# Editing a nanobody against an Xre family antitoxin

The target is the Xre family antitoxin component of a toxin-antitoxin system from Veillonellaceae.

Target sequence: MHFDYIRLRARIREKLGSDVVFAARLGISKTSLSLRLNNQLHFSQRDIYNSMRILQIRPDEVGAYFFERPRCEEFYF

Starting nanobody, numbered sequentially rather than by an antibody scheme: QWQLVESGGGLVQAGGSLRLSCTASGFTSPPDFMGWYRQTAGNEREWVAWIDLDGYTQYADSVKGRFTISRDNAKNTVYLQMNSLKPEDTAVYYCAAINIFAELGTPSIYWGQGTPVTVSS

Computed backbone of the complex, before any changes:
């Protein structure tokens, strides 16, 4: 299942400024983070837990950042 | 079956203090996060505070410095110490729990039944 990470990408820029910094804080490579953000790998439950502390995401916001369904495929491009 | 039981609500004068408790039962392991929300009539529930298993805390700006959340993992109990209470703190306070690590699929929030708090001027 694919998820829309537009809100997560915006939060990374807001709190940390770059994906490089976020990947370092998670203990993964920038390439591995990019694969997750592009739906080629999944964020594990541990990754999500750590992201919440790093990005100051509340538990009630987790759905919006990590589990938001993408829009209709006609907007895929 | 999951159950959250709140206690400690009541009527207090402005400037006073209350301590809320919430005990979780029916979980196979301690919830990853426990916390408090509050709700006034006609409004959506407002987040107040969360605490995780390691004791990391987060607070809403409106209560920061006045409210303290703490957790006793051995008792599966979360506490909210509310000091310097104001009339705008009047609400029904709900205990909440989320178990991201143990759930398949998406995380979900489990709610208690609520404990009313009234702060009079």
């Amino acid at each position: 299942m694919h998820f829309d990470y537009i809100r997560l990408r915006a939060r990374i820029r807001e709190k940390l400024g770059s994906d490089v910094v976020f990947a370092a804080r998670l203990g993964i490579s920038k390439t591995s983070l990019s694969l997750r953000l592009n739906n080629q790998l999944h964020f594990s439950q541990r990754d999500i837990y750590n992201s919440m502390r790093i990005l100051q995401i509340r538990p009630d916001e987790v759905g919006a950042y990590f589990f938001e369904r993408p829009r209709c495929e006609e907007f895929y491009f | 079956q999951w159950q959250l039981v709140e206690s400690g609500g009541g009527l207090v004068q402005a400037g006073g203090s209350l301590r809320l408790s919430c005990t979780a039962s029916g979980f196979t392991s301690p919830p990853d996060f426990m916390g408090w929300y509050r709700q006034t009539a006609g409004n959506e529930r407002e987040w107040v505070a969360w605490i995780d298993l390691d004791g990391y805390t987060q607070y809403a700006d409106s209560v920061k410095g006045r409210f303290t959340i703490s957790r006793d993992n051995a008792k599966n109990t979360v506490y909210l110490q509310m000091n310097s209470l104001k009339p705008e703190d009047t609400a029904v306070y709900y205990c909440a729990a989320i178990n991201i690590f143990a759930e398949l699929g998406t995380p979900s929030i489990y709610w208690g039944q609520g404990t009313p708090v009234t702060v009079s001027s």

Every structure and every change in binding described here is a prediction, and none has been measured.

## F33->L/E103->N

The starting nanobody is the first parent sequence, and it cannot be placed reliably on the target, so its contacts are unknown. What happens when F33 in CDR1 becomes leucine and E103 in CDR3 becomes asparagine?

Predicted affinity is lower, and both edits are dropped. The variant has no dependable placement either, so contacts cannot explain the result.

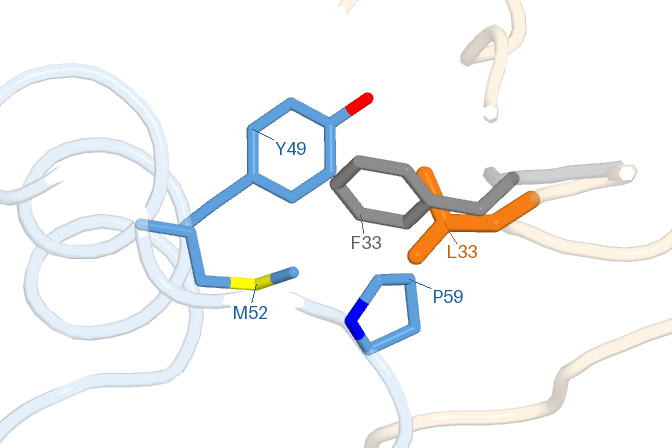
F33->L near target Y49, M52 and P59, with the old side chain gray, the new one orange and target residues blue. Here and below, any dashes link polar atoms that lie close in one sampled model; only those that persist from model to model count as bonds in the text.

## D32->L/P107->Y

Neither D32 in CDR1 nor P107 in CDR3 has a known partner. How does the nanobody fare with leucine and tyrosine in their places?

It is predicted to bind far better and becomes the parent sequence. L32 rests against target Y49, while Y107 covers target V62, G63 and F67. Burying nonpolar surface probably helps settle the complex, though this variant cannot divide the credit between the edits.

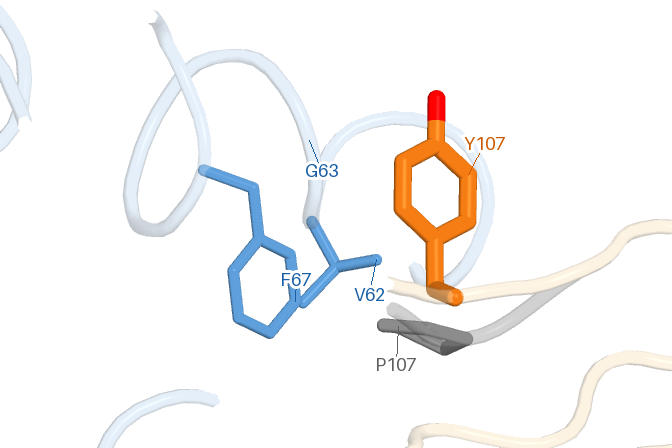
P107->Y with target V62, G63 and F67.

## A102->Q/Y107->M

In CDR3, A102 touches target Q45 and forms a backbone hydrogen bond with it, while Y107 lies on target V62, G63 and F67. What do glutamine and methionine do here?

The modelled interface deteriorates sharply, and the parent sequence stays. The nanobody no longer has a reliable placement. Crowding at 102, loss of the ring at 107, or both could be responsible.

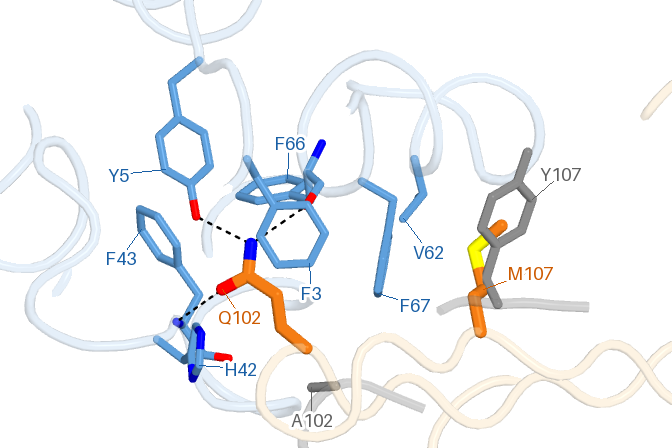
A102->Q/Y107->M with target residues including F43, V62 and F67.

## I109->M

I109 in CDR3 has no consistent contact with the target. Does exchanging its branched side chain for methionine matter?

Predicted affinity is higher, and the edit joins the parent sequence. M109 lies against target D60, plausibly because its longer, more flexible side chain reaches a surface that isoleucine misses.

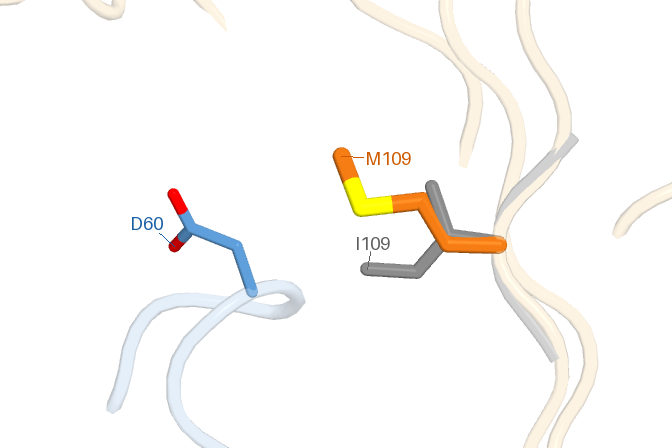
I109->M beside target D60.

## G105->Y

G105 in CDR3 only grazes target F3, F67 and R69. What follows from giving it a tyrosine side chain?

The variant is inferior by the score and is set aside. Y105 meets target M1, F3 and H42 and hydrogen-bonds to H42, while binder D54 gains packing and a backbone hydrogen bond with target Y49. These additions do not explain the decline; the loop may depend on the backbone freedom of glycine.

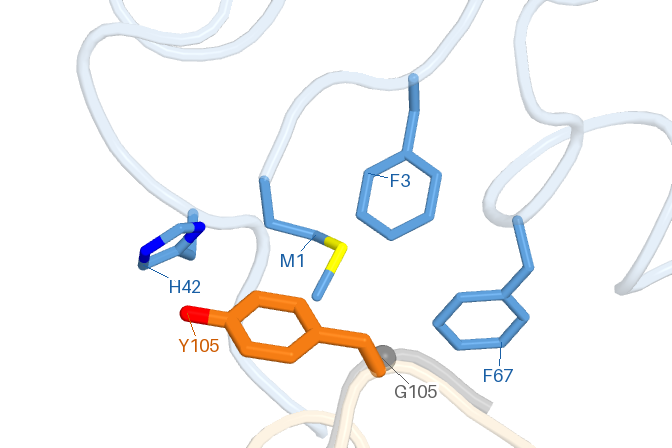
G105->Y with target M1, F3, H42 and F67.

## D52->I/A102->N

D52 in CDR2 forms a salt bridge with target R53 and both touches and hydrogen-bonds to target Y49. Binder A102 sits against target Q45. What is the effect of isoleucine at 52 with asparagine at 102?

The variant is predicted to bind far worse, so neither edit is kept. I52 touches R53 but cannot pair with its charge. N102 contacts target Q45 and F67 and hydrogen-bonds to the backbone of target F43, while binder I100 loses Q45. The missing charge and a displaced CDR3 may both contribute.

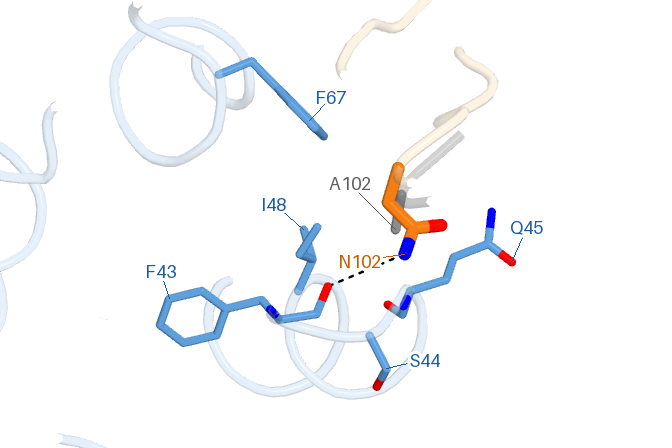
A102->N with target F43, S44, Q45, I48 and F67.

## P30->I

P30 in CDR1 makes no lasting contact with the target. What changes when isoleucine replaces its rigid ring?

Predicted affinity is about the same, and the parent sequence keeps proline. I30 finds no steady partner either, which suggests that this position lies outside the interface.

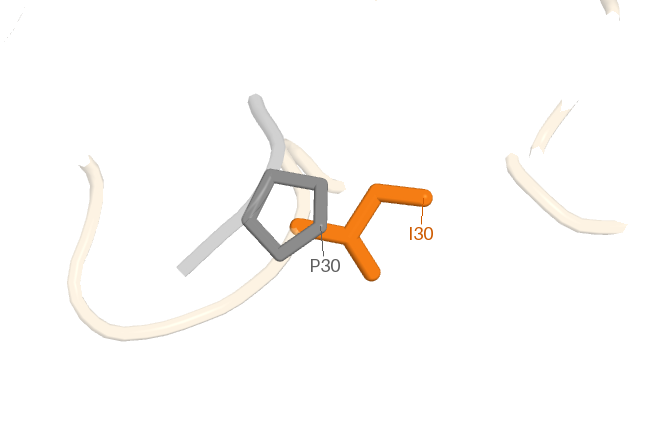
P30->I, with no target residue near enough to draw.

## A102->H

Binder A102 has only a methyl side chain and contacts target Q45. How does histidine fare here as the sole edit?

The variant is far inferior by the score, and alanine stays. H102 presses against target F3, H42, F43, I48, F66 and F67, with hydrogen bonds to target Y5 and the backbones of F43 and F66. Binder E103 gains H42, but binder I100 again loses Q45. The bulky ring probably makes its contacts at the expense of the loop's fit.

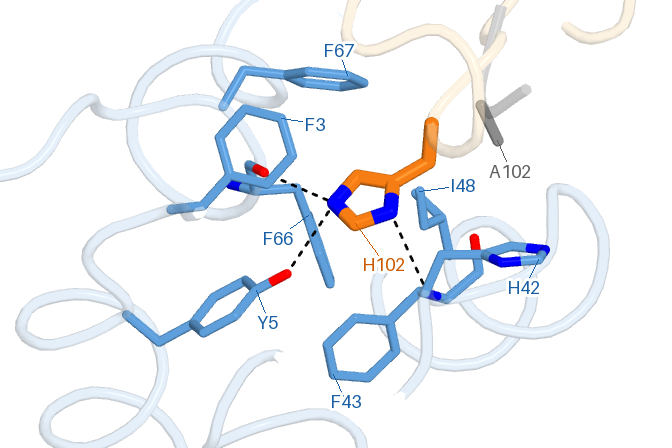
A102->H among target F3, Y5, H42, F43, I48, F66 and F67.

## N99->Q

N99 in CDR3 has no regular partner on the target. Does lengthening it by a methylene group make a difference?

The modelled interface improves, and Q99 enters the parent sequence despite having no regular partner itself. Binder D54 gains a backbone hydrogen bond to target Y49, while binder L32 loses its packing on that residue and binder D52 its hydrogen bond to it. The effect may be indirect, through loop shape, but the contacts leave the reason open.

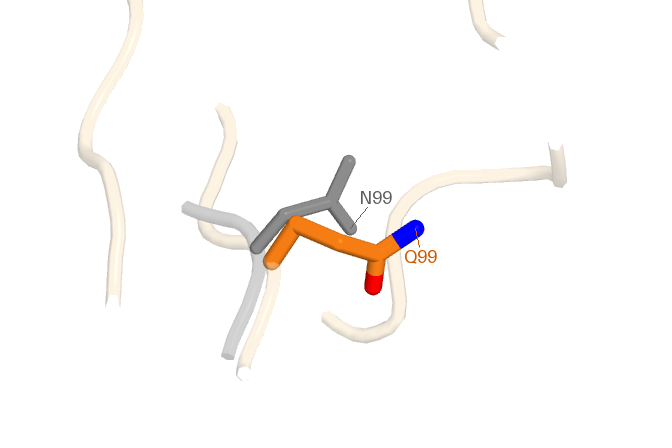
N99->Q, with no target residue within drawing distance.

## S29->F

S29 in CDR1 does not consistently reach the target. What does a large aromatic side chain do here?

The variant is roughly level by the score and is not adopted. F29 just brushes target Q45, probably burying too little surface to matter. Binder L53 and I100 gain backbone hydrogen bonds to target Y49 and Q45, respectively, and I100 meets target V62, without evident benefit.

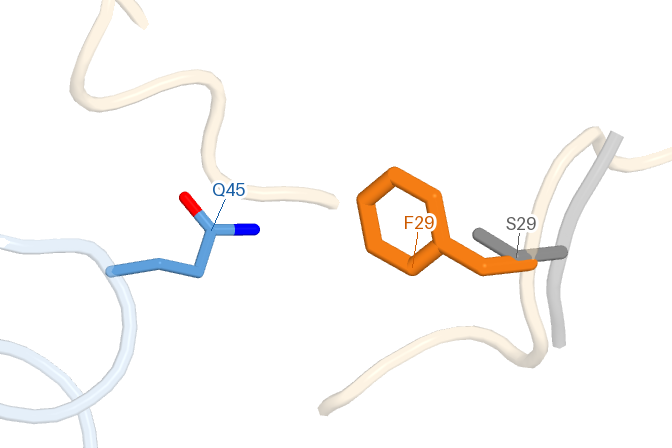
S29->F near target Q45.

## S108->A

S108 follows Y107 in CDR3 but lacks a stable target contact. What comes of removing its hydroxyl group?

Predicted binding is essentially unchanged, so serine remains. A108 also stays off the target, suggesting that the hydroxyl is dispensable. Target Y49 gains packing from binder L32 and a backbone hydrogen bond from binder L53, to little effect.

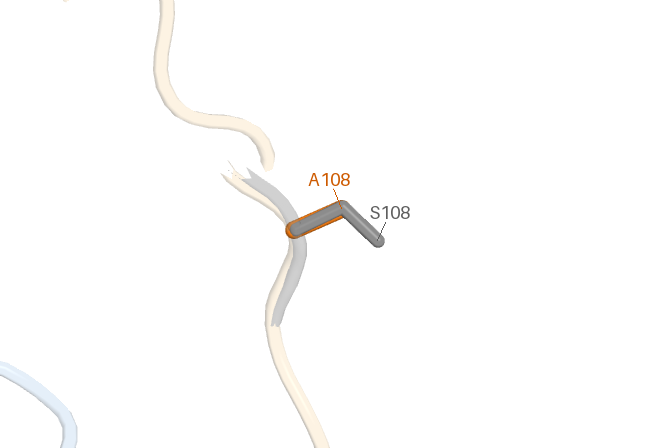
S108->A, with no target residue close enough to show.

## W50->F/T106->I

W50 in CDR2 rests on target P59, and T106 in CDR3 skims target F67. How does the interface respond to a smaller ring at 50 and a nonpolar side chain at 106?

Predicted affinity is much lower, and the pair is discarded. F50 still meets P59 and I106 still skims F67. Among other shifts, binder L32 moves from target Q45 to Y49, and binder Q58 loses target R58. The smaller ring may support the interface less well, but the edits are not separated here.

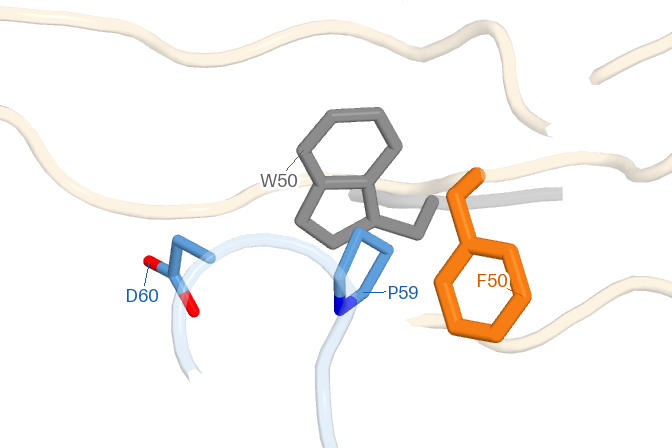
W50->F with target P59 and D60.

## Y107->A

Binder Y107 spans target V62, G63 and F67. What if it is trimmed to alanine?

The nanobody is predicted to bind far worse, and tyrosine is retained. A107 only grazes V62 and F67, and binder L32, Q58 and A102 lose target Q45, R58 and S44, respectively. Gains elsewhere, including hydrogen bonds to target Y49 and Q45, apparently cannot replace the surface the ring covers.

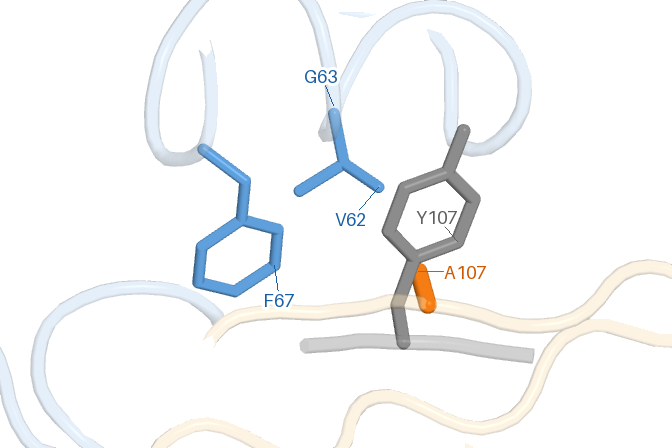
Y107->A with target V62, G63 and F67.

## W50->I

Binder W50 lays its broad ring system against target P59. How does isoleucine, nonpolar but aliphatic, compare?

The modelled interface deteriorates greatly, leaving the parent sequence unchanged. I50 keeps contact with P59, but binder Q58 and I98 lose the flanking target residues R58 and D60, amid other shifts. As the phenylalanine variant also suggests, the full bulk of tryptophan may hold neighboring contacts in place.

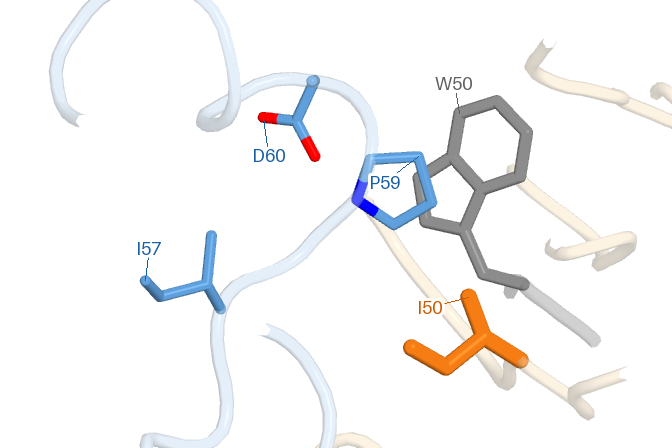
W50->I with target I57, P59 and D60.

## L53->N

L53 in CDR2 makes only glancing contact with target Y49. What does polar asparagine do in its place?

Predicted affinity is lower, and leucine stays. N53 touches Y49 just as lightly, but binder D54 loses its backbone hydrogen bond to that residue, and binder L32 shifts from target Q45 to Y49. Leucine may help shape the turn between the binder's acidic D52 and D54.

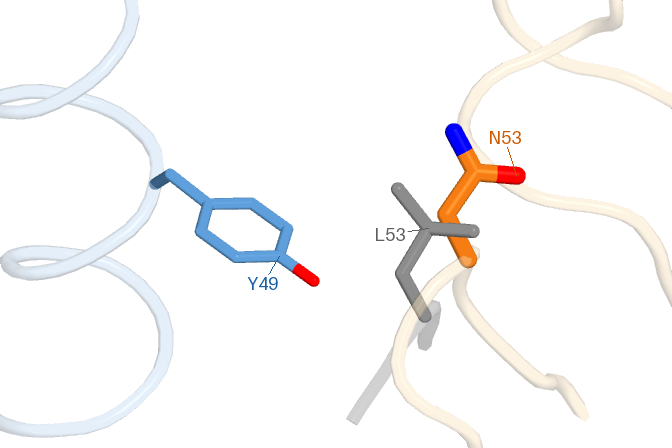
L53->N beside target Y49.

## A102->I

In the current parent sequence, A102 nestles against target S44 and Q45. How does a larger, purely nonpolar side chain fare?

By the score, this variant is far inferior, and it is dropped. I102 retains only Q45. Binder D52 and D54 lose their salt bridges with target R53, and binder Q58 loses target R58. Since polar and nonpolar replacements both fare poorly, size is the likely problem.

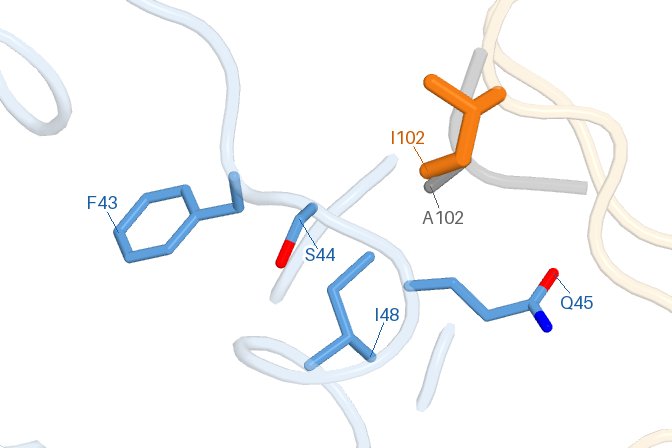
A102->I with target F43, S44, Q45 and I48.

## Y107->I

The flat ring of binder Y107 lies across target V62, G63 and F67. What happens with branched isoleucine instead?

Predicted affinity is far lower, so Y107 remains. I107 reaches V62 and F67 but not G63. Binder F33 loses target P59, and framework Y37 loses its hydrogen bond and packing with target D60. Glycine leaves a shallow spot on a helix, which a ring probably covers better than a branched chain.

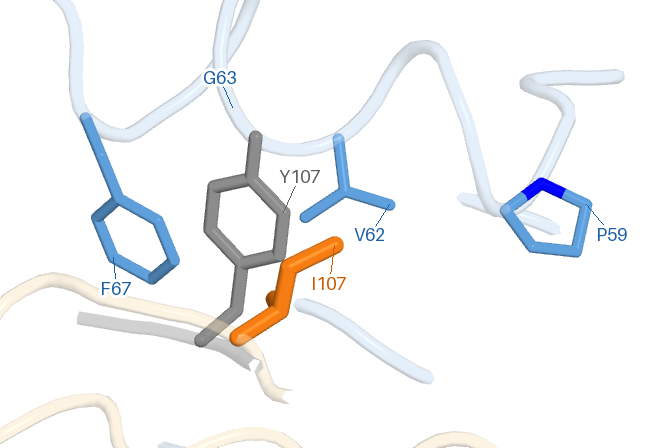
Y107->I with target P59, V62, G63 and F67.

## F33->M

F33 in CDR1 contacts target Y49, M52 and P59. What is the result of substituting flexible methionine?

The variant is predicted to bind worse and is not kept. M33 holds only Y49, and binder L32, D54 and Q58 also lose contacts, although binder Y37, I98 and M109 gain some. The rigid ring seems better suited to bridging these target residues.

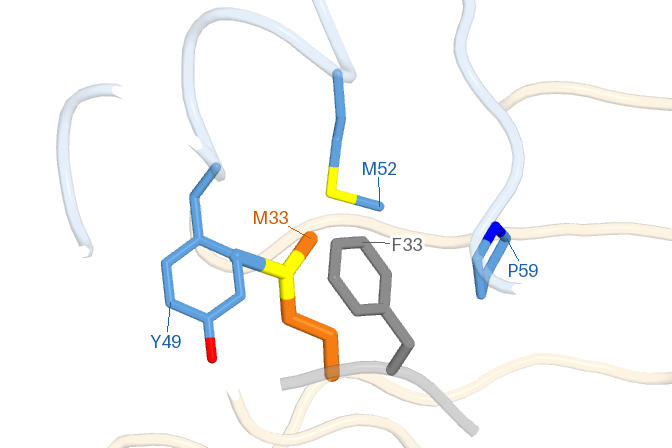
F33->M with target Y49, M52 and P59.

## The final design and what the target favors

The best design carries D32->L/N99->Q/P107->Y/I109->M. It is predicted to bind far better than the starting nanobody, with a confidently modelled interface.

Final sequence: QWQLVESGGGLVQAGGSLRLSCTASGFTSPPLFMGWYRQTAGNEREWVAWIDLDGYTQYADSVKGRFTISRDNAKNTVYLQMNSLKPEDTAVYYCAAIQIFAELGTYSMYWGQGTPVTVSS

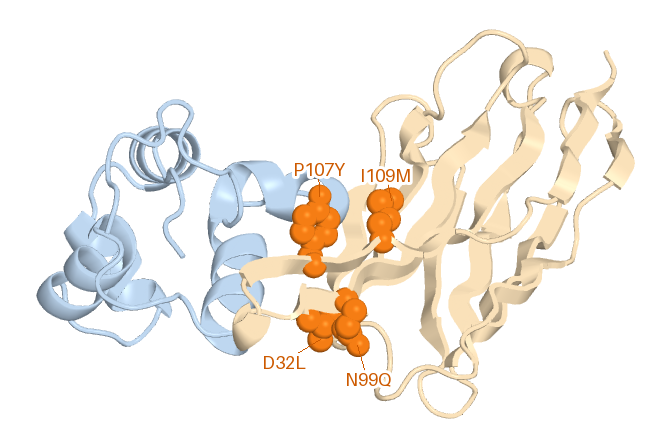
The final complex, with the target pale blue, the binder pale orange and side chains that differ from the start as orange spheres.

The predictions favor aromatic side chains on the target's nonpolar helical surfaces: binder Y107 over target V62, G63 and F67, binder W50 on target P59, and binder F33 across target Y49, M52 and P59. They also favor small A102 against target S44 and Q45, with the binder's nonpolar L32 and I100 also on Q45. Acidic D52 and D54 complement target R53, and framework Y37 hydrogen-bonds to target D60, though no variant tests these alone.

At the margins, the predictions prefer binder L53, Q99, G105 and M109, even though the contact of M109 with target D60 does not persist in the final model. Binder positions 29, 30 and 108 tolerate the edits tried. The predictions argue against enlarging position 102, replacing the rings at 33, 50 and 107 with smaller or aliphatic side chains, and adding bulk simply to collect more contacts.